Engineer: The target is 7,8-dihydroneopterin aldolase from Bacteroidota.

Target sequence: MVKIELKGLEFFAYHGVYSEEQKSGNDFLIDLCVEGDFEKAVQNDDLAGTIDYEALYELIAIEMQTPSKLLEHVVGRILDQVVARYAEIKAITVAIEKLNPPIKGKCKATRVTISKEI

Starting nanobody, numbered sequentially: QVQLVESGGGLVQPGGSLRLSCAASGFTSNKIAMGWYRQAPGKQRELVARFFNEGNIYYADSVKGRFTISGDNAKNTVYLQMNSLKPEDTAVYYCNAFDVYLAVRNGGNHYWGQGTQVTVSS

In silico complex, binder last:
């Protein structure tokens, strides 16, 4: 099993339940981890055995451009699109952070993580 | 300047079909995602389908198996084939497009067509 990660992808987007968030937007970070059968890339230097990082970035970037109220829904859409694209994936973790969230206390970010075994 | 031109709406009986098209001009990039939203009276606008390339297509659950989106990247054009139409598909359908990489920071710009009416009724 090989683990492949995209870490700290930065986006400005309009996800949120409050109208102020939907108008003004927030900064978000995305982490993606996939595990799967990429042994051909390890053994044979074969591009067919690995994931196209640009295509993966584009999948994530496109989902971030469709606002959702709940971060859980955004992460769910990203997870679904990535899994649909790459049959080799056996496990996936997607995390989203909303930076500077609108809560009463001091808080740098809220983070939602979904993990799934295929 | 970016312009989106929609066509193909109309009145159709339940079970019928329509094909929407949308052509985009004025984009300076070949990294354009295009799709269709719909808005019924009194409802919020919802994403129906989106096309970027063969490996990056989205359908709403309510239309899976009935609607097909396809694109012609050479012409910045997308088509929505709507089959097995139901009264609940009645809405104004809006073409949407955006440059994937310009939208990464500051939210980017989404462009919208003027809308085309789809009415499904006896």
């Amino acid at each position: 099993m090989v683990k492949i990660e995209l870490k700290g992808l930065e986006f400005f987007a309009y996800h949120g339940v409050y109208s102020e968030e939907q108008k003004s937007g927030n900064d978000f970070l995305i982490d993606l981890c996939v595990e799967g059968d990429f042994e051909k890339a390890v053994q044979n230097d074969d591009l067919a055995g690995t994931i196209d990082y640009e295509a993966l970035y584009e999948l994530i970037a496109i989902e971030m451009q469709t606002p959702s109220k709940l971060l859980e829904h955004v992460v769910g859409r990203i997870l679904d699109q990535v899994v649909a694209r790459y049959a080799e994936i056996k496990a996936i973790t997607v995390a989203i952070e909303k930076l500077n969230p609108p809560i009463k206390g001091k808080c740098k970010a809220t983070r939602v993580t979904i993990s799934k075994e295929i | 300047q970016v312009q989106l031109v929609e066509s193909g709406g109309g009145l159709v009986q339940p079970g019928g079909s329509l094909r929407l098209s949308c052509a985009a001009s004025g984009f300076t990039s070949n990294k354009i995602a295009m799709g269709w939203y719909r808005q019924a009276p009194g409802k919020q606008r919802e994403l129906v389908a989106r096309f970027f390339n063969e490996g990056n297509i989205y359908y709403a659950d309510s239309v899976k198996g009935r609607f097909t989106i396809s694109g012609d990247n050479a012409k910045n054009t997308v088509y929505l084939q709507m089959n097995s139409l139901k009264p609940e598909d009645t809405a104004v359908y809006y073409c949407n497009a955006f440059d994937v990489y310009l939208a990464v920071r500051n939210g980017g710009n989404h462009y919208w067509g003027q809308g085309t009416q789809v009415t499904v009724s006896s």

Analyst: All structures and binding effects here are computed, not measured.

Engineer: What happens to binding with R50G/Y101L? Binder Arg50 contacts target Ile62, Glu63 and Thr66. Binder Tyr101, in CDR3, hydrogen-bonds to target Glu54 and Glu58 and rests against Tyr57.

Analyst: Binding probably deteriorates sharply, and no reliable pose emerges. Losing both Arg50's salt bridge to Glu63 and the tyrosine hydroxyl could explain it.

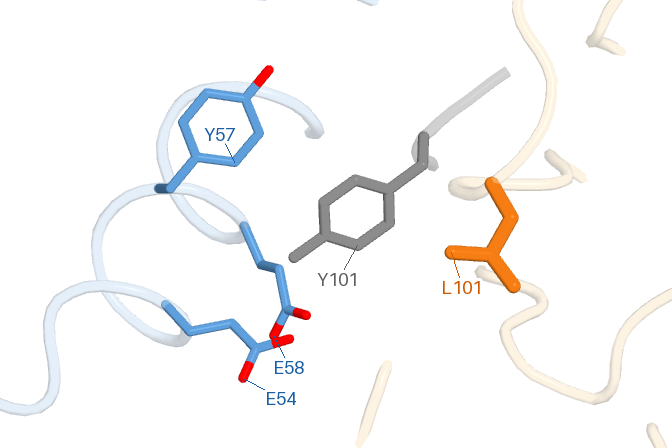
Y101L overlaid on the parent pose near target Glu54, Tyr57 and Glu58, with the old side chain gray, the new orange and target residues blue. Throughout, dashed lines are the polar contacts of just the one model drawn; the discussion ignores those that don't recur across predictions.

Engineer: Would F52L/G107S be an upgrade? Binder Phe52, in CDR2, lies against target Glu58 and Ile62, while Gly107 grazes target Phe12, Tyr14 and Gln65.

Analyst: No, a large predicted downgrade, with no dependable pose. Leucine may cover that helix less well than a flat ring.

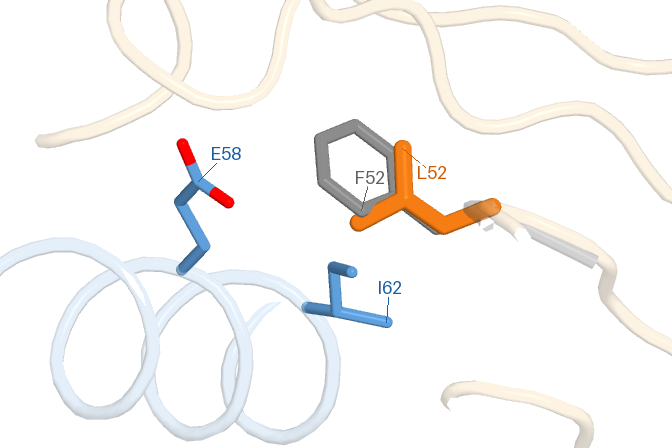
F52L beside target Glu58 and Ile62.

Engineer: Is binding preserved in G55W/Y101K? Binder Gly55 skims target Leu59 and Arg85, and Tyr101 bonds to the two glutamates.

Analyst: No, it is predicted to fall steeply, and the placement is uncertain. Lysine's charge suits glutamates, but the lost ring or tryptophan's bulk may outweigh that.

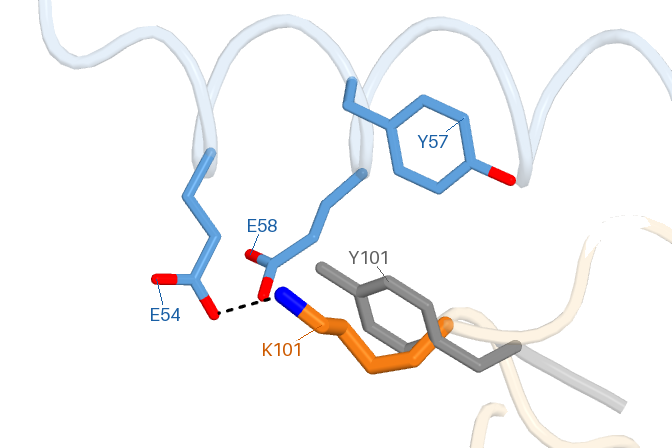
Y101K near target Glu54, Tyr57 and Glu58.

Engineer: What if we go with Y101R/H110Q? Alongside that tyrosine, this replaces binder His110, which packs and hydrogen-bonds with target Gln65.

Analyst: Modelled binding gets weaker. Arg101 forms a salt bridge with target Glu54, but binder Lys31 loses its own, and Gln110 bonds to Gln65's backbone. Charge apparently cannot replace the lost packing.

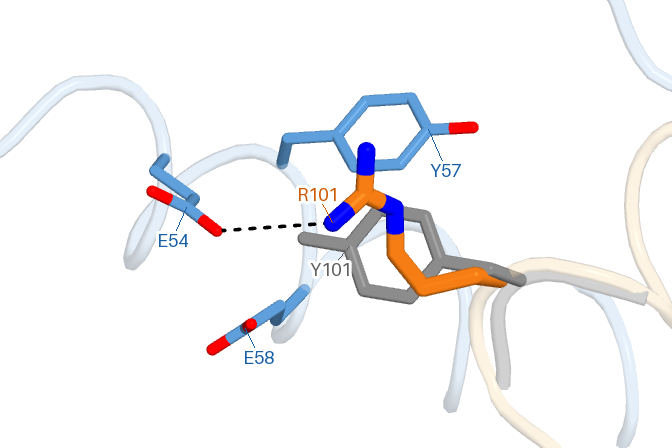
Y101R near target Glu54, Tyr57 and Glu58.

Engineer: What is the expected effect of Y101N/V104L? Besides Tyr101, it changes binder Val104, which sits against target Phe11 and pairs backbones with Phe12.

Analyst: It is expected to diminish binding. Asn101 only brushes target Tyr57, and Leu104 lies against target Tyr14 instead. Both positions give up their original contacts, so either could be responsible.

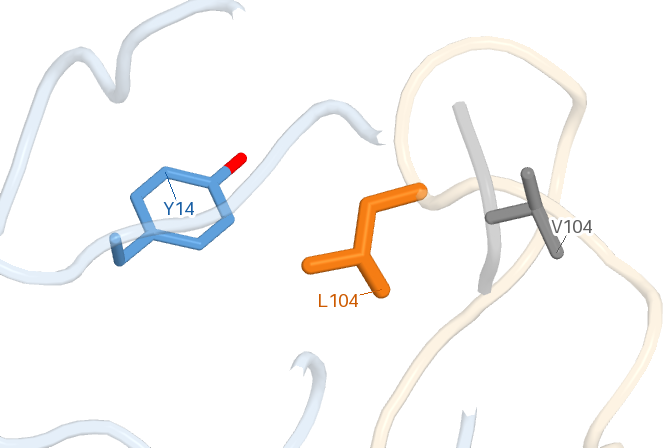
V104L near target Tyr14, with the old binder overlaid on the new pose.

Engineer: What happens with N56Q/A103T? Binder Asn56 rests on target Leu59, and Ala103 nestles against target Gln65, hydrogen-bonding through backbone.

Analyst: Binding probably deteriorates badly, with no trustworthy pose. Both side chains grow, perhaps beyond the available room.

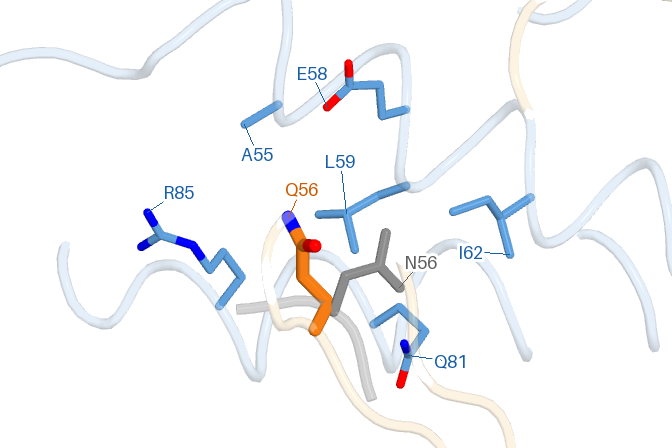
N56Q overlaid on the parent pose near target Glu58, Leu59, Ile62 and Arg85.

Engineer: Suppose someone swaps in K31N/A33M, in CDR1. Binder Lys31 forms salt bridges with target Glu54 and Glu58, and Ala33 touches target Ile62. An upgrade?

Analyst: No, a large predicted downgrade, without a convincing pose. Asparagine removes the positive charge facing the glutamates, and methionine may crowd Ile62.

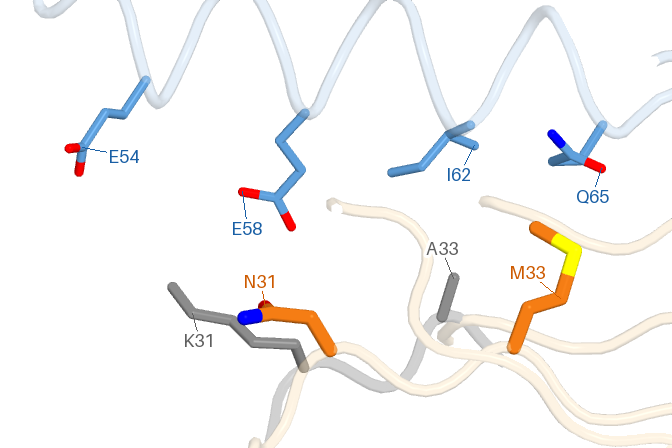
K31N/A33M near target Glu54, Glu58, Ile62 and Gln65.

Engineer: Is binding preserved in I57M/Y58F, in CDR2? Binder Ile57 makes a backbone hydrogen bond with target Gln81, which binder Tyr58 only grazes.

Analyst: Preserved and improved, by prediction, so this becomes the parent sequence. Met57 keeps the bond and Phe58 makes no lasting contact. These contacts don't explain the gain.

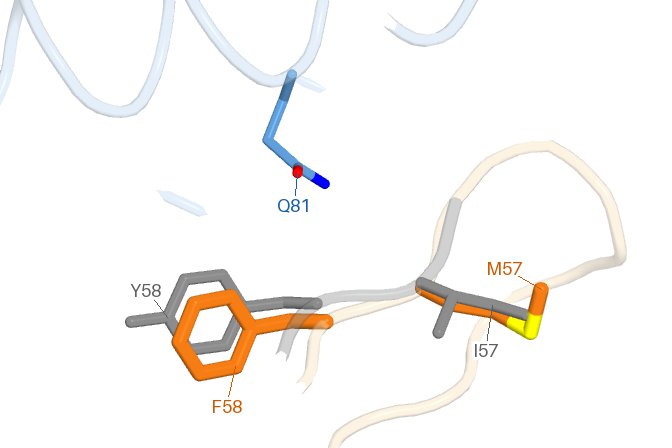
I57M/Y58F near target Gln81.

Engineer: What if we go with V100F/V104F? In this parent, binder Val100 lies against target Glu58 and Ile62, and Val104 just brushes target Phe12.

Analyst: Predicted binding gets much weaker, and no pose is dependable. Two added rings may overfill the space between CDR3 and the target.

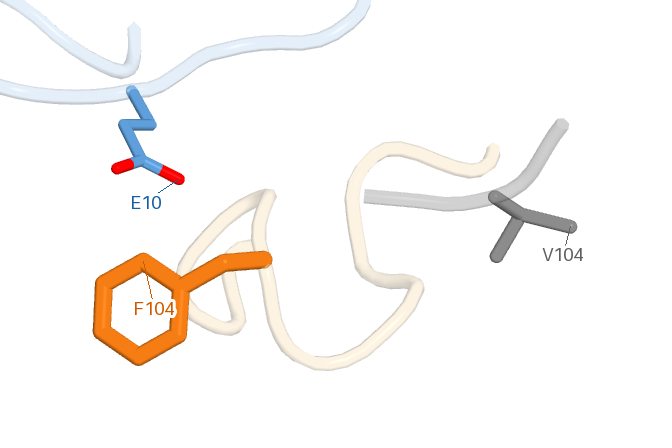
V104F overlaid on the parent pose near target Glu10.

Engineer: What should I expect from Y101F/N106Y? Binder Tyr101 still bonds to both target glutamates, and Asn106 skims target Tyr14.

Analyst: Expect diminished binding. Neither new ring holds a contact, and binder His110 loses its hydrogen bond to target Gln65. The missing hydroxyl may have helped anchor the loop.

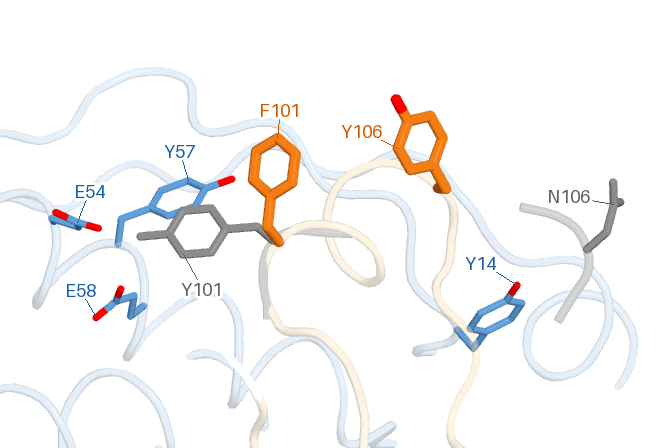
Y101F/N106Y near target Tyr14, Glu54, Tyr57 and Glu58.

Engineer: What happens with V104I/N106P? Binder Val104 and Asn106 only lightly touch target Phe12 and Tyr14, respectively.

Analyst: Binding probably improves, and this becomes the parent sequence. Ile104 packs against target Phe11 and Tyr57 and pairs backbones with Phe12, on which Pro106 rests. Binder Gly55 gains a backbone hydrogen bond with target Arg85, though Tyr101 loses its bond to target Glu54. Isoleucine may fill the aromatic patch while proline stiffens the loop, but their shares are unknown.

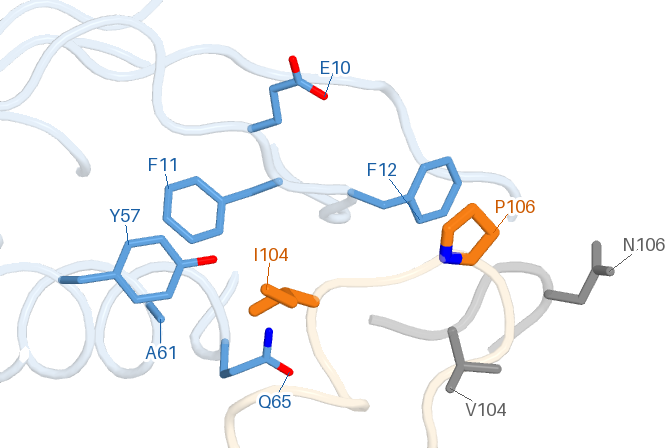
V104I/N106P near target Phe11, Phe12 and Tyr57, with the old binder overlaid on the new pose.

Engineer: Would G55E/I104S be an upgrade? Binder Gly55 now bonds to target Arg85, and Ile104 occupies that aromatic patch.

Analyst: No, a predicted downgrade. Glu55 gains a salt bridge with Arg85, but Ser104 shifts to target Glu10. Binder Ala103 takes over target Phe11 and Phe12, losing its bond to Gln65. Serine seems too small and polar for the patch.

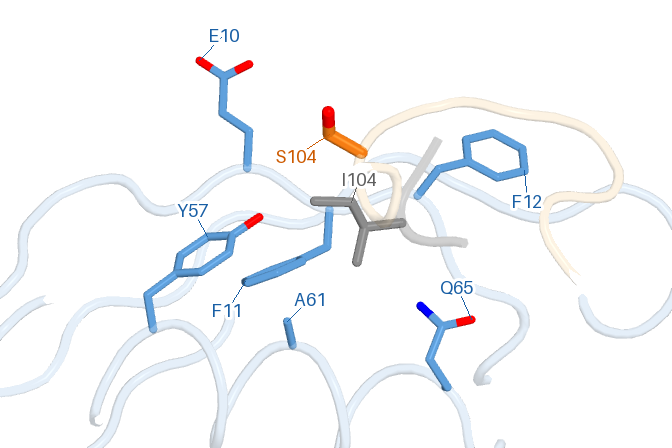
I104S near target Glu10, Phe11, Phe12 and Tyr57.

Engineer: Is binding preserved in N30D/I104S? Binder Asn30 has no lasting target contact, whereas Ile104 meets target Phe11, Phe12 and Tyr57.

Analyst: No, it is greatly reduced in the prediction. Asp30 makes no contact either, Ser104 again moves to target Glu10, and binder Gly55 and Met57 lose their backbone bonds. The disruption appears to reach CDR2.

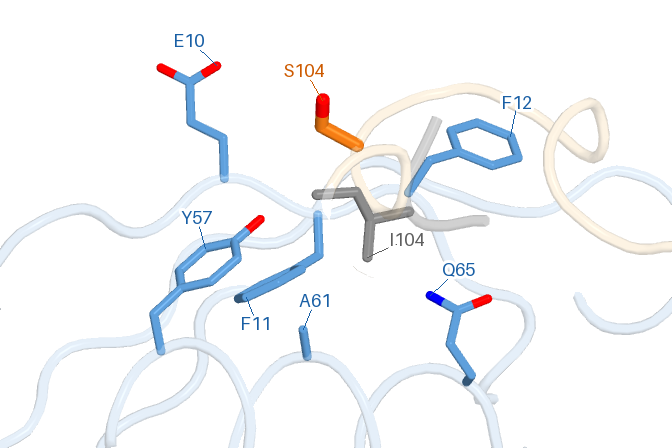
I104S beside target Glu10, Phe11 and Tyr57.

Engineer: What about I104S/R105T? Next to Ile104 and its aromatic partners, binder Arg105 grazes target Phe12.

Analyst: Modelled binding gets far weaker, with no credible pose. Losing isoleucine's packing is a plausible cause, though threonine may contribute.

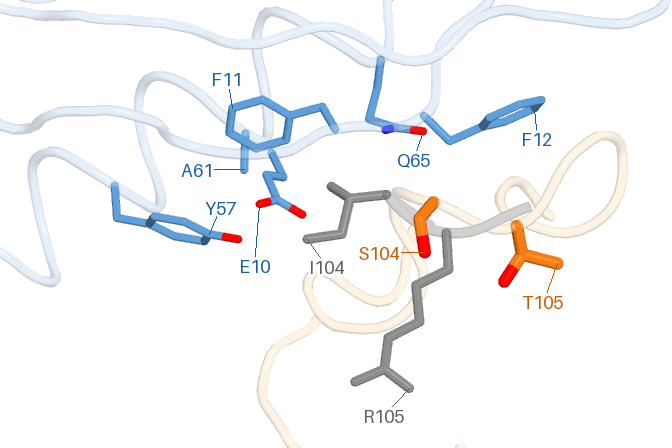
I104S/R105T overlaid on the parent pose near target Phe11, Phe12 and Tyr57.

Engineer: What is the expected effect of I104S/G107E? It changes the same isoleucine and binder Gly107, which skims target Tyr14.

Analyst: It is expected to diminish binding greatly. Glu107 finds no partner, Ser104 sits on target Glu10, and binder Asn56 and Met57 lose target Leu59 and Gln81. The recurring shift points toward serine.

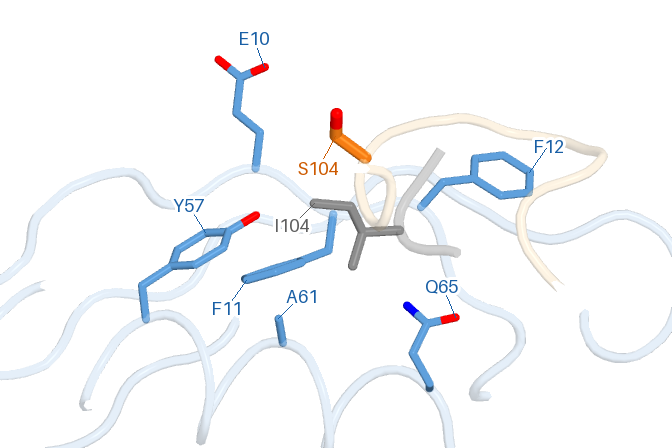
I104S near target Glu10, Phe11 and Phe12.

Engineer: What happens with R105T/H110P? Binder Arg105 brushes target Phe12, and His110 packs and hydrogen-bonds with target Gln65.

Analyst: Binding probably deteriorates. Thr105 grazes target Tyr14 and Pro110 scarcely reaches Gln65. Binder Ala103 also loses Gln65, and Ile104 leaves target Phe11 for Tyr14 and Gln65. Proline cannot donate histidine's hydrogen bond, which may let the loop slip.

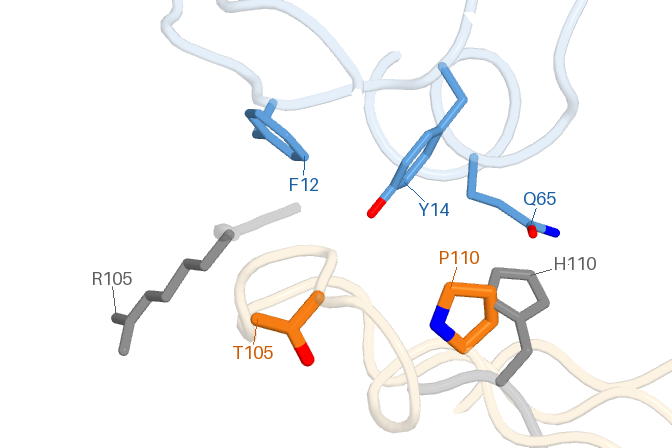
R105T/H110P near target Phe12, Tyr14 and Gln65.

Engineer: Would G55E/N109A be an upgrade? Binder Gly55 has its backbone bond with target Arg85, and Asn109 has no regular contact.

Analyst: No, more of a wash in the prediction, so the parent sequence stays. Glu55 keeps that bond and adds a salt bridge, perhaps offset by binder Met57 losing its bond to target Gln81. Ala109 stays clear. This suggests serine drove the loss in G55E/I104S.

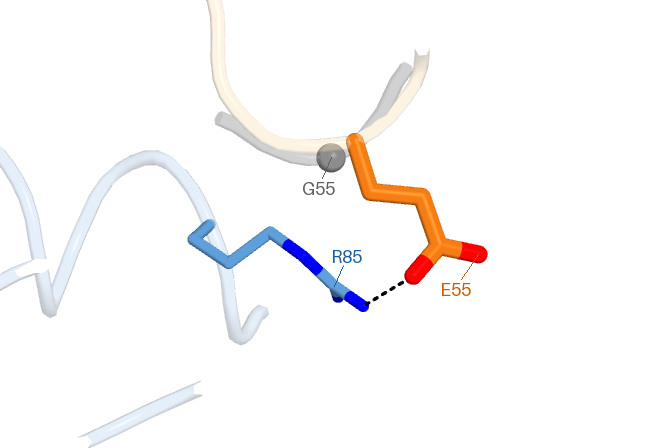
G55E beside target Arg85.

Engineer: Is binding preserved in Y101Q/G107Y? Binder Tyr101 packs against target Tyr57 and Glu58 and bonds to the latter, while Gly107 skims target Tyr14.

Analyst: No, the predicted reduction is large and the pose unresolved. Glutamine lacks the ring, and replacing glycine may strain the loop.

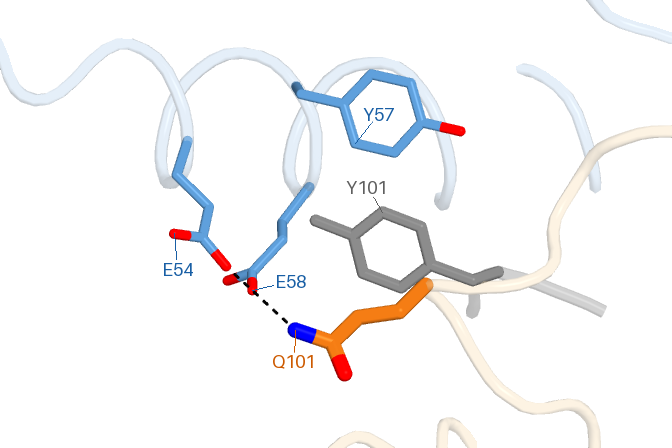
Y101Q near target Glu54, Tyr57 and Glu58.

Engineer: What if we go with G55L/Y101F? Binder Gly55 and Tyr101 hydrogen-bond with target Arg85 and Glu58, respectively.

Analyst: Predicted binding gets weaker. Leu55 rests against Arg85, and Phe101 keeps the packing on target Tyr57 and Glu58, but both hydrogen bonds disappear. Packing alone seems insufficient.

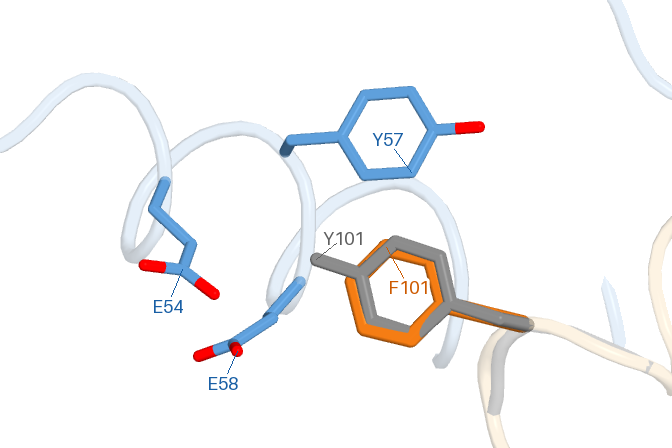
Y101F near target Glu54, Tyr57 and Glu58.

Engineer: Which design comes out best, and what does this target want?

Analyst: The mutant carrying I57M/Y58F/V104I/N106P is predicted to bind better than the start, with moderate confidence in its interface.

Final sequence: QVQLVESGGGLVQPGGSLRLSCAASGFTSNKIAMGWYRQAPGKQRELVARFFNEGNMFYADSVKGRFTISGDNAKNTVYLQMNSLKPEDTAVYYCNAFDVYLAIRPGGNHYWGQGTQVTVSS

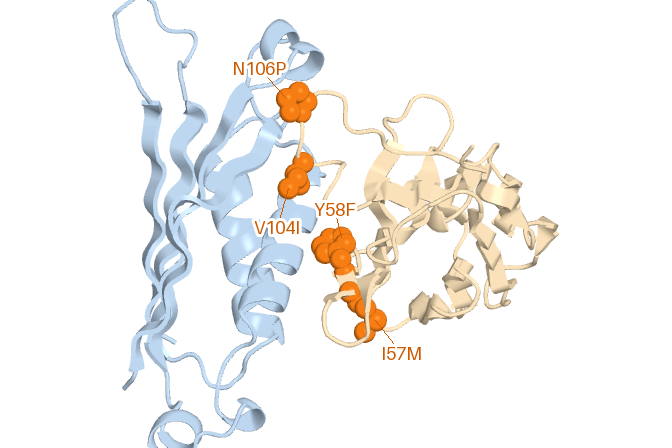
The whole final complex, with the target pale blue, the binder pale orange and the changed side chains as orange spheres.

Analyst: The predictions favor positive charge at binder Lys31, facing target Glu54 and Glu58, and at Arg50, facing target Glu63. Around target Ile62, they favor compact Ala33 and Val100 with aromatic Phe52 and Phe98. Binder Tyr101 offers both a ring and a hydroxyl to target Tyr57 and Glu58, and every mutant replacing it fares worse.

Target Phe11, Phe12 and Tyr57 suit a branched hydrophobic Ile104 accompanied by Pro106. Target Gln65 suits small Ala103 and hydrogen-bonding His110. In CDR2, binder Gly55, Asn56 and Met57 hold target Arg85, Leu59 and Gln81.

The predictions argue against serine at binder position 104, added bulk at close contacts, and replacing Gly107. An extra salt bridge does not by itself promise a gain. Since every mutant pairs two substitutions, these preferences for individual positions remain inferences.